# Design review: a nanobody against a Rhizobium DUF982 protein

The target is a DUF982 domain-containing protein from Rhizobium, possibly a single domain of it: MCLPSGLTLINCVIHNVPFLECGSGNLVPAPGWVIIVVERNRTLHTIASAAEALDMLFTNWPVVSGTAFVLALEACAGTVSGAVTQEEAQSAFLAAAVEAKVAFRIA

The starting binder is a 117-residue nanobody (VHH): EVQLVESGGGLVQPGRSLTLSCAASGSISNLEIFGWYRQAPGKQRELVAAIYDEKTAYADSVKGRFTISRDNAKNSIYLQMNSLRPEDTALYYCARLSGYRSSERYWGQGTQVTVSS

Folding the sequences together gives this model.
Amino acid sequence: MCLPSGLTLINCVIHNVPFLECGSGNLVPAPGWVIIVVERNRTLHTIASAAEALDMLFTNWPVVSGTAFVLALEACAGTVSGAVTQEEAQSAFLAAAVEAKVAFRIA
Amino acid sequence: EVQLVESGGGLVQPGRSLTLSCAASGSISNLEIFGWYRQAPGKQRELVAAIYDEKTAYADSVKGRFTISRDNAKNSIYLQMNSLRPEDTALYYCARLSGYRSSERYWGQGTQVTVSS
């Protein structure tokens, strides 16, 4: 479901259905995280936090053995303990997307 | 703080199976990410499998042959290795990925797996 106000515009890109279905993701980003829209299997996913990035790396990622992939797992997991900031985890996640050739946009 | 001790390695013939165990010295939880790494002679340490809650991820070289699992009640993480090949020969380590960067992680002694005829 896409909402018409605020951050909802960046969540309302739906394959072949202009406004009825959005991929996974939060509408409000974690402090320090800039919303990223990732395309996977013709579905757009809004990634609003390191926790959501971690879930995507485990459940919907095309490559699981690269250096950037491993660093992204560690960084995103490190936000749970506070050892890694959301901003640091986002940088690592984007590097993993580049490594895996996963298309993304920063909203 | 929490120590992880690997065991279960050995010398096996190609095509055989082996189960590695990783015993934690304290409680483990679903919010923690654990992984199995391996390092063959002259190679860099590489992630083989990881587990987070009920989700798993595998390196392409082992997908379909290896299975990672976790038993929180036993404070243990396991790696079931089937259809072993000579290229699986390595020193295997388990590690906690949550809360650590790779460069800051403490590595145990590991457990040696040798696949040879």

The site is mostly helical. At the start, binder I33 in CDR1 and A50, Y52, K55 and A57 in CDR2 gather around target F58, and framework L47 rests on target V70. From CDR3, L97, S102 and R105 meet target E74. Salt bridges join binder K55, R101 and R105 to target D55, E88 and E74, respectively.

All structures and binding outcomes here come from computation, not measurement. Numbering is sequential along each chain and follows no antibody scheme. Each trial makes substitutions in the incumbent, the best binder so far.

## CDR3 and the flank of CDR2

Trial 1, L97→W/Y100→R, is predicted to weaken binding. Binder W97 gains a hydrogen bond to target E74 but gives up the leucine's contact with L73. R100 lies against target A83, whereas the tyrosine only grazes E74. The new contacts may not repay the lost hydrophobic one, though the two substitutions cannot be judged separately.

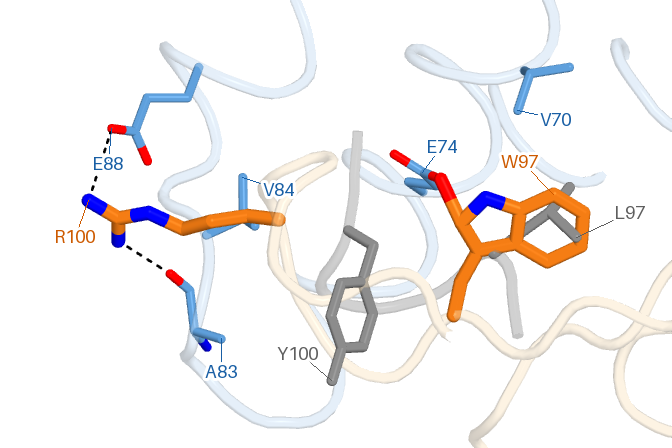
L97→W/Y100→R near target V70, E74 and A83, with the old binder laid onto the new pose, old side chains gray, new ones orange and target residues blue. Only one of the repeated predictions is pictured each time, with dashes for its possible hydrogen bonds; the text goes by what most predictions agree on, which may be fewer bonds.

Trial 2, T56→D/Y58→F/A59→H, leaves predicted binding about the same. Binder positions 56 and 58 still only brush target F58 and V64, while H59 settles against target S65 and binder R101 adds packing with target E88. These CDR2 positions seem peripheral enough to accept this combination. The starting design remains the incumbent.

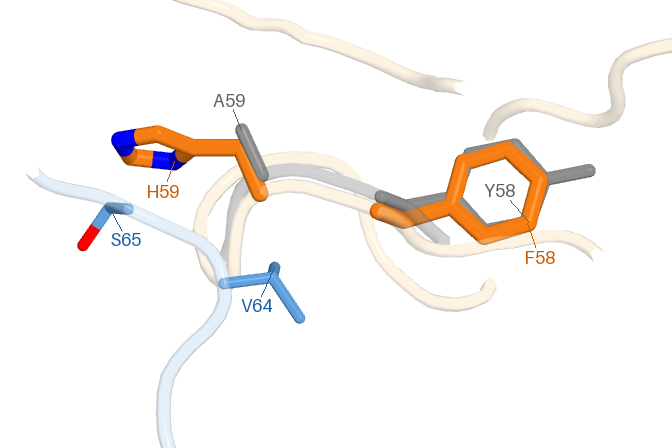
Binder Y58→F/A59→H beside target V64 and S65.

With Y52→S/Y100→W in trial 3, the modelled interaction gets weaker. Binder S52 still touches target F58 but no longer reaches L54. W100 picks up target A75 and V84, so a plausible reading is that removing the ring at 52 costs more than the larger ring at 100 returns.

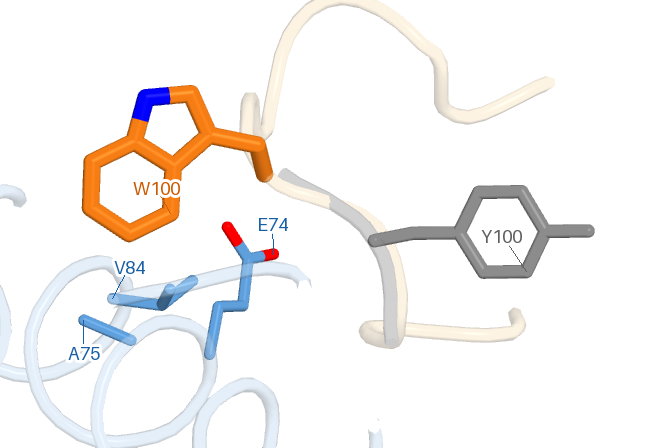
Binder Y100→W with target E74, A75 and V84.

## Position 33 and CDR3 along the target helices

Trial 4, I33→L/S103→G, is predicted to strengthen binding. Binder L33 keeps target F58 and A77 and trades L54 for L73, which binder L97 releases. Position 103 has no lasting contact before or after. Leucine branches farther from the backbone than isoleucine and may fit this hydrophobic patch better, although glycine could also help by freeing CDR3. Both substitutions carry forward.

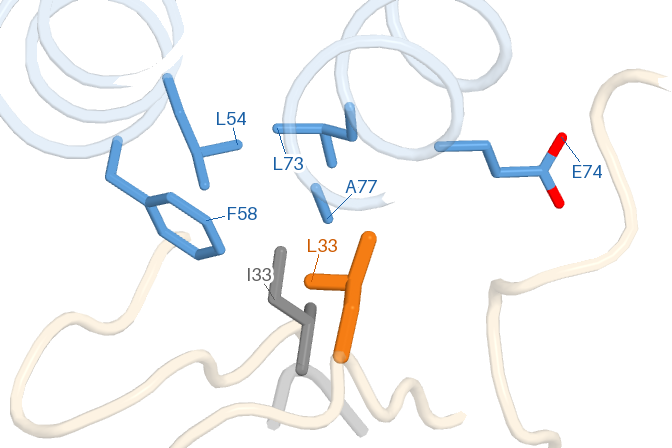
Binder I33→L among target L54, F58, L73 and A77.

In trial 5, L33→F/A59→F is expected to give a much weaker binder. F33 meets the same target residues as the leucine, and F59 presses on target V64, which alanine hardly reaches. Binder R101, however, loses its hydrogen bond to the backbone of target A83. The added bulk may shift the binder, but the local contacts do not explain so large a drop.

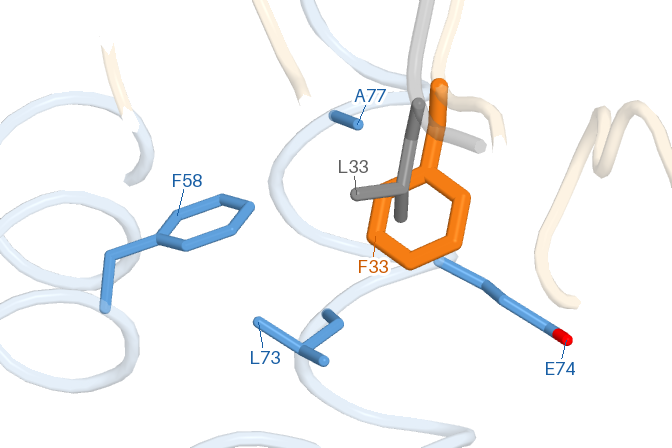
Binder L33→F beside target F58, L73 and A77.

Trial 6 makes L33→P/L97→H and is predicted to be harmful. Binder P33 retains target A77 but loses F58 and L73. H97 adds target V70 to its contact with E74, while binder L47 lets go of V70. Proline probably fills the patch poorly, and it also constrains the backbone.

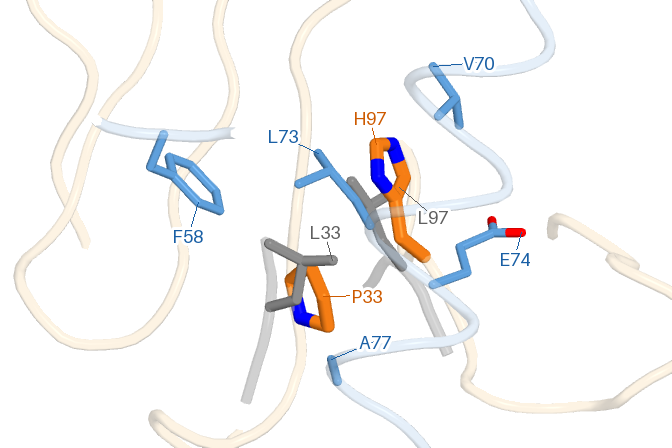
Binder L33→P/L97→H with target F58, V70, L73, E74 and A77.

After L97→R/Y100→L in trial 7, the modelled interaction gets far weaker. In this incumbent, binder Y100 is well seated against target L71, E74, A75, V84 and A92, whereas L100 merely skims S81 and A83. R97 lies against target E74 without forming a salt bridge, and binder R101 loses its bond to the target A83 backbone. Vacating the ring's broad seat is a likely cost.

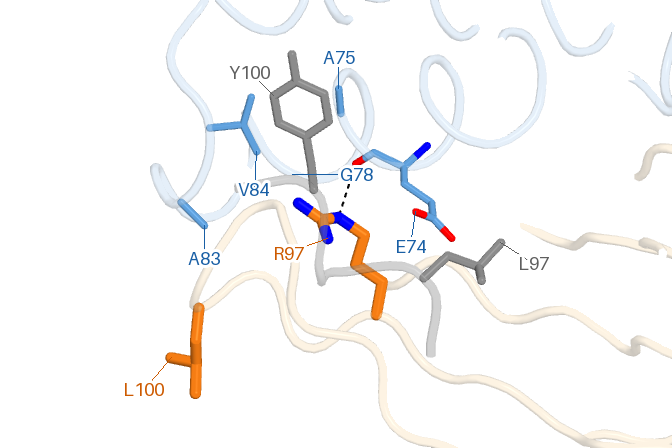
L97→R/Y100→L near target E74, A75, A83 and V84, with the old binder laid onto the new pose.

## CDR2 at the F58 patch and the middle of CDR3

Trial 8, E32→Q/Y52→F/E54→T, is predicted to be helpful. Binder F52 keeps the tyrosine's contacts with target L54, F58 and A77 and adds V80, although binder L47 leaves target V70. A ring without a hydroxyl may suit this nonpolar surface. Binder positions 32 and 54 make no steady contact, but removing their charges could ease repulsion from the site's acidic residues. This variant becomes the incumbent.

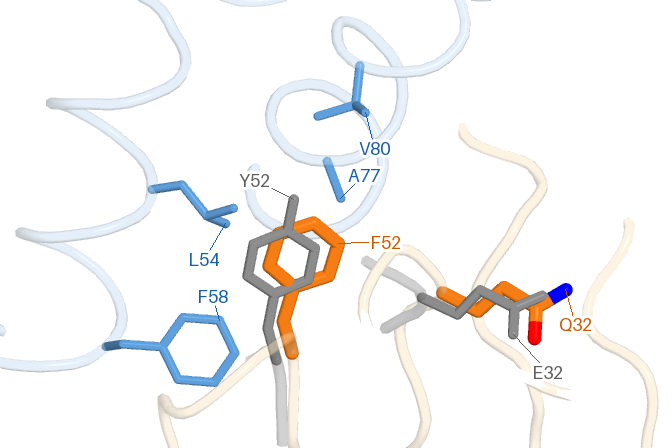
Binder E32→Q/Y52→F with target L54, F58, A77 and V80.

Trial 9, A50→E/G99→Y, is predicted to weaken binding greatly. The variant cannot be placed reliably, so its contacts are unknown. In the incumbent, binder A50 sits against target F58 and G99 just touches E74. Burying a carboxylate against that ring would be costly, which casts suspicion on the glutamate.

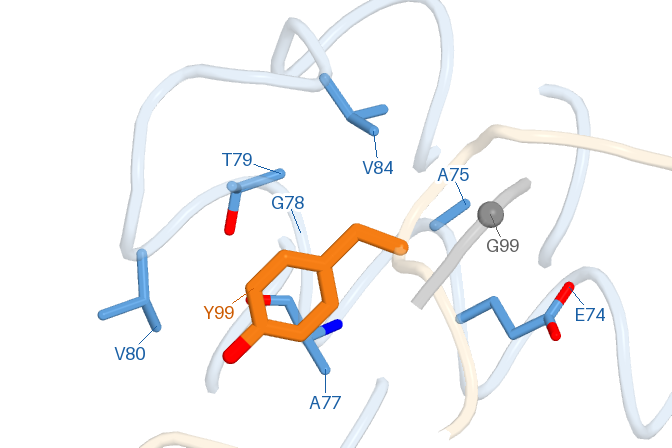
G99→Y near target E74, A75, G78 and V84, with the variant laid onto the incumbent's pose.

The trial 10 variant, L33→R/S98→R/Y100→F, is expected to be a far weaker binder. No dependable bound arrangement emerges. Arginine at 33 brings charge to a position facing target F58, L73 and A77, and arginine at 98 adds bulk where serine only brushes target E74. Either could disrupt the fit, and the effect of removing the hydroxyl from binder Y100 is unresolved.

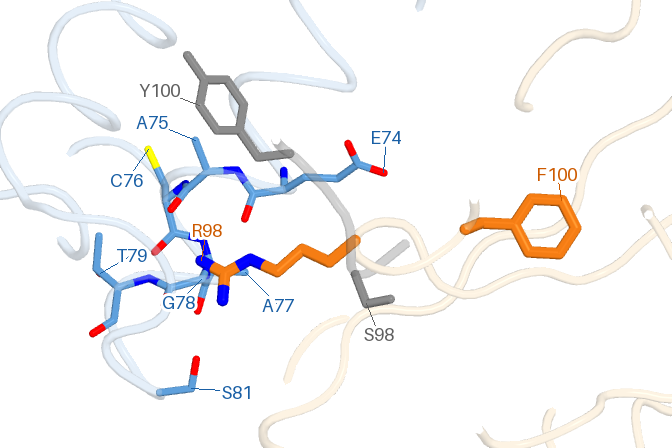
S98→R/Y100→F near target E74, A75 and G78, with the variant laid onto the incumbent's pose.

Trial 11, G99→Y/Y100→R, is predicted to be harmless, with no clear gain. Binder Y99 takes over target L71, E74, A75 and V84 from Y100, and R100 makes no stable contact. Binder L47, A50 and R101 lose their links to target V64, F58 and A83, respectively. This surface apparently accepts a tyrosine from either position, which also supports blaming A50→E in trial 9. The incumbent stays.

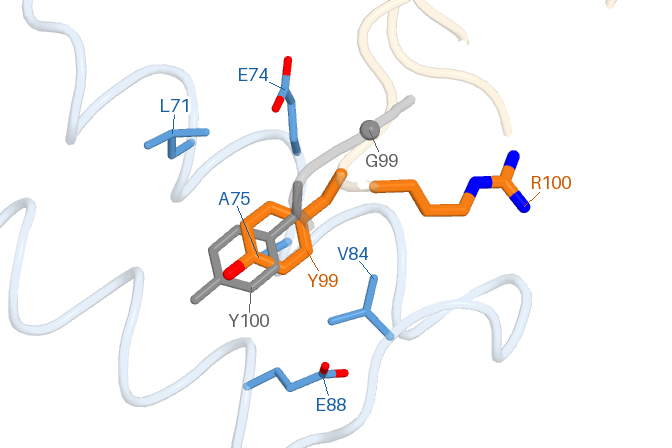
G99→Y/Y100→R beside target L71, E74, A75 and V84, with the old binder laid onto the new pose.

## The F58 patch and the V64 loop

For trial 12, L33→W/A50→R, the modelled interaction gets much weaker. The variant has no trustworthy pose. Binder L33 and A50 both touch target F58 in the incumbent, so an indole and a long charged side chain probably overcrowd the space around that ring.

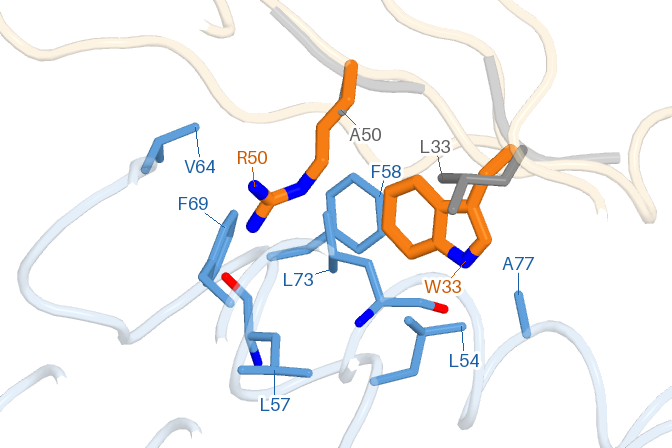
L33→W/A50→R near target L54, F58, F69 and L73, with the variant laid onto the incumbent's pose.

Trial 13 introduces T56→F/A59→F, which is predicted to be very harmful. Binder F56, like the threonine, hardly meets target F58. F59 gains target V64 and S65, but binder L47 loses V64 and F69, suggesting that the ring props the framework away. Histidine at 59 is tolerated in trial 2, so size alone is an incomplete explanation. Because trial 5 also contains A59→F, its loss cannot be pinned on position 33.

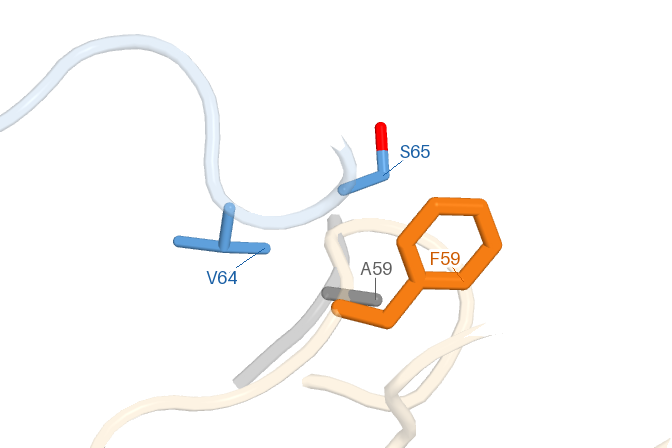
Binder A59→F beside target V64 and S65.

Trial 14, L31→G/L33→F/A59→F, is expected to yield a much weaker binder. Its placement is too uncertain for contacts to be read. It repeats the pair from trial 5 and also removes the binder L31 side chain, which rests on target V80, so lost packing may compound crowding.

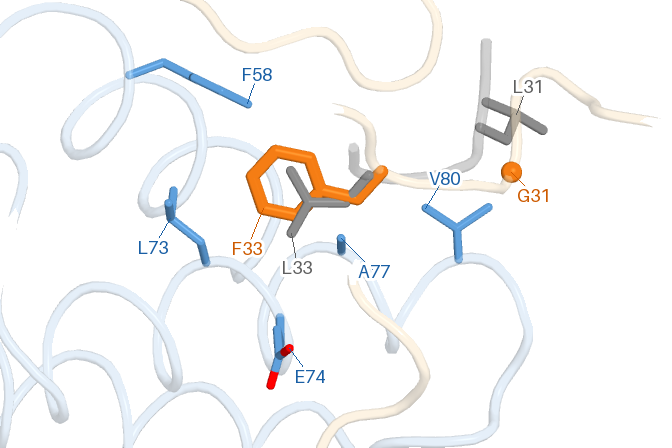
Binder L31→G/L33→F with target F58, L73, A77 and V80.

## Around target E74

In trial 15, L33→A/R105→F is predicted to weaken binding sharply. The variant finds no convincing pose. Alanine is probably too short to replace the leucine against target F58, L73, E74 and A77, and phenylalanine cannot keep the salt bridge from binder R105 to E74. This trial cannot separate the two losses.

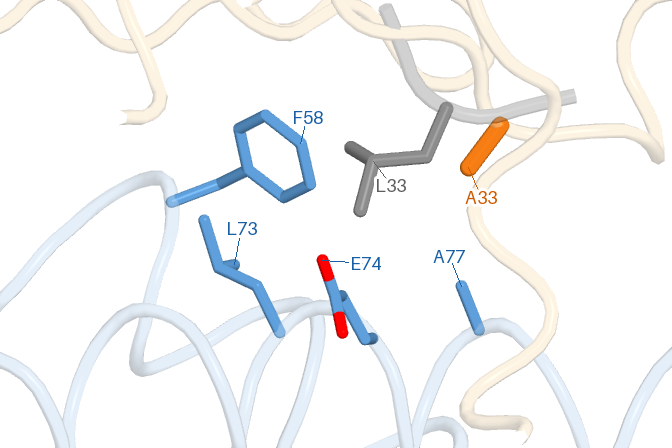
Binder L33→A with target F58, L73, E74 and A77.

With R101→Y/R105→D in trial 16, the modelled interaction gets stronger. Binder position 101 exchanges a salt bridge with target E88 and a hydrogen bond to the A83 backbone for packing on G78, A83 and V84. D105 replaces the salt bridge to target E74 with a nearby like charge, normally a penalty. Meanwhile, binder L97 gains target V70, and Y100 gains a hydrogen bond to the target E88 backbone. Better seating of CDR3 may outweigh the lost charge pairs, though the aspartate's own contribution is unknown. Both substitutions enter the incumbent.

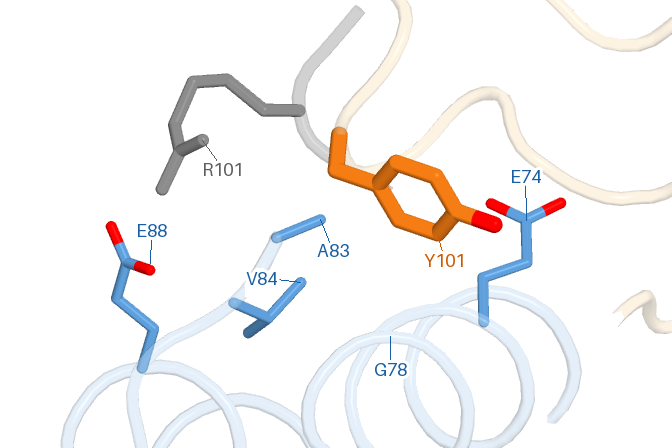
Binder R101→Y beside target G78, A83, V84 and E88.

Trial 17, L97→F/G99→R, is expected to give a weaker binder. F97 keeps target V70 and E74, and R99 adds L71 while retaining the backbone hydrogen bond to E74. However, binder Y100 loses its hydrogen bonds to target E74 and E88, and binder A50 leaves target F58. The larger side chains seem to disturb the surrounding fit.

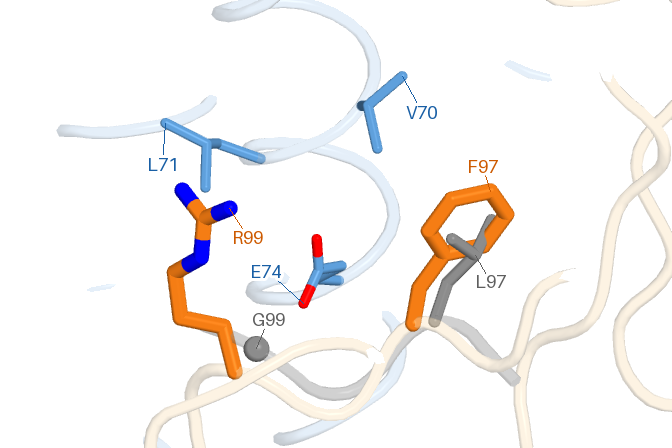
Binder L97→F/G99→R with target V70, L71 and E74.

Trial 18, S98→N/D105→K, is predicted to be strongly harmful. Binder K105 restores a salt bridge to target E74, which N98, like the serine, only grazes. Yet the backbones of binder G99 and Y100 lose their hydrogen bonds to E74, and L97 loses target V70. A new bond from binder Y101 to target E88 does not compensate. The backbone's hold on E74 may matter more than pairing its charge.

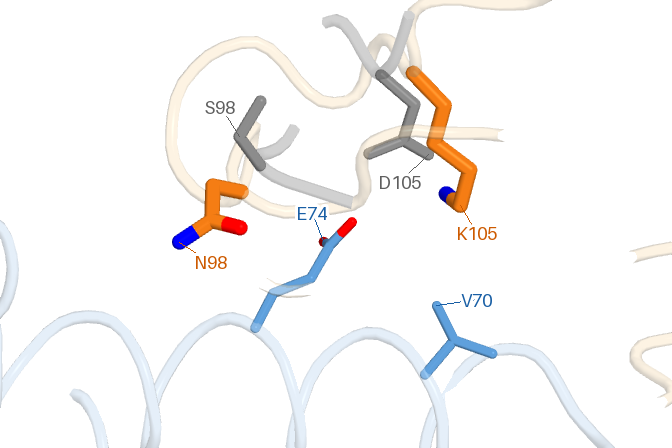
Binder S98→N/D105→K beside target V70 and E74.

## The interface as a whole

The best design comes from trial 16 and is expected to be a much stronger binder than the start. It carries E32→Q/I33→L/Y52→F/E54→T/R101→Y/S103→G/R105→D.

Its sequence is: EVQLVESGGGLVQPGRSLTLSCAASGSISNLQLFGWYRQAPGKQRELVAAIFDTKTAYADSVKGRFTISRDNAKNSIYLQMNSLRPEDTALYYCARLSGYYSGEDYWGQGTQVTVSS

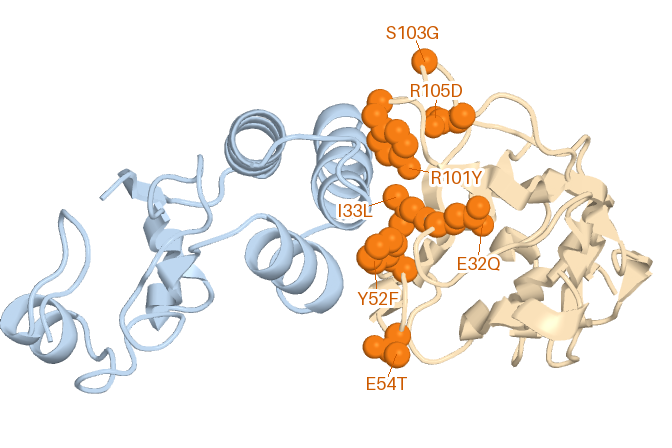
The final complex, with the target pale blue, the binder pale orange and side chains that differ from the start as orange spheres.

Every trial combines substitutions, so preferences at single positions are inferences. Around target F58, the predictions favor a closely fitted hydrophobic surface: leucine at binder 33, alanine at 50, and phenylalanine at 52 reaching target L54, A77 and V80. Binder K55 and A57 complete this patch, and L47 covers target V64 and F69, though substitutions at these three are untested.

On the CDR3 side, the predictions favor a tyrosine over target L71, A75 and V84, supplied by binder 100 or, in one variant, 99. They also favor a tyrosine at 101 over target G78, A83 and V84, leucine at 97, and a loop that offers backbone hydrogen bonds to target E74.

They weigh against charged residues at binder 33 or 50, large changes in size at 33, serine at 52, phenylalanine at 59, and replacing Y100 without another tyrosine to take its seat. Salt bridges to target E74 and E88 appear dispensable, and the predictions favor preserving the fit of CDR3 over adding a charge pair.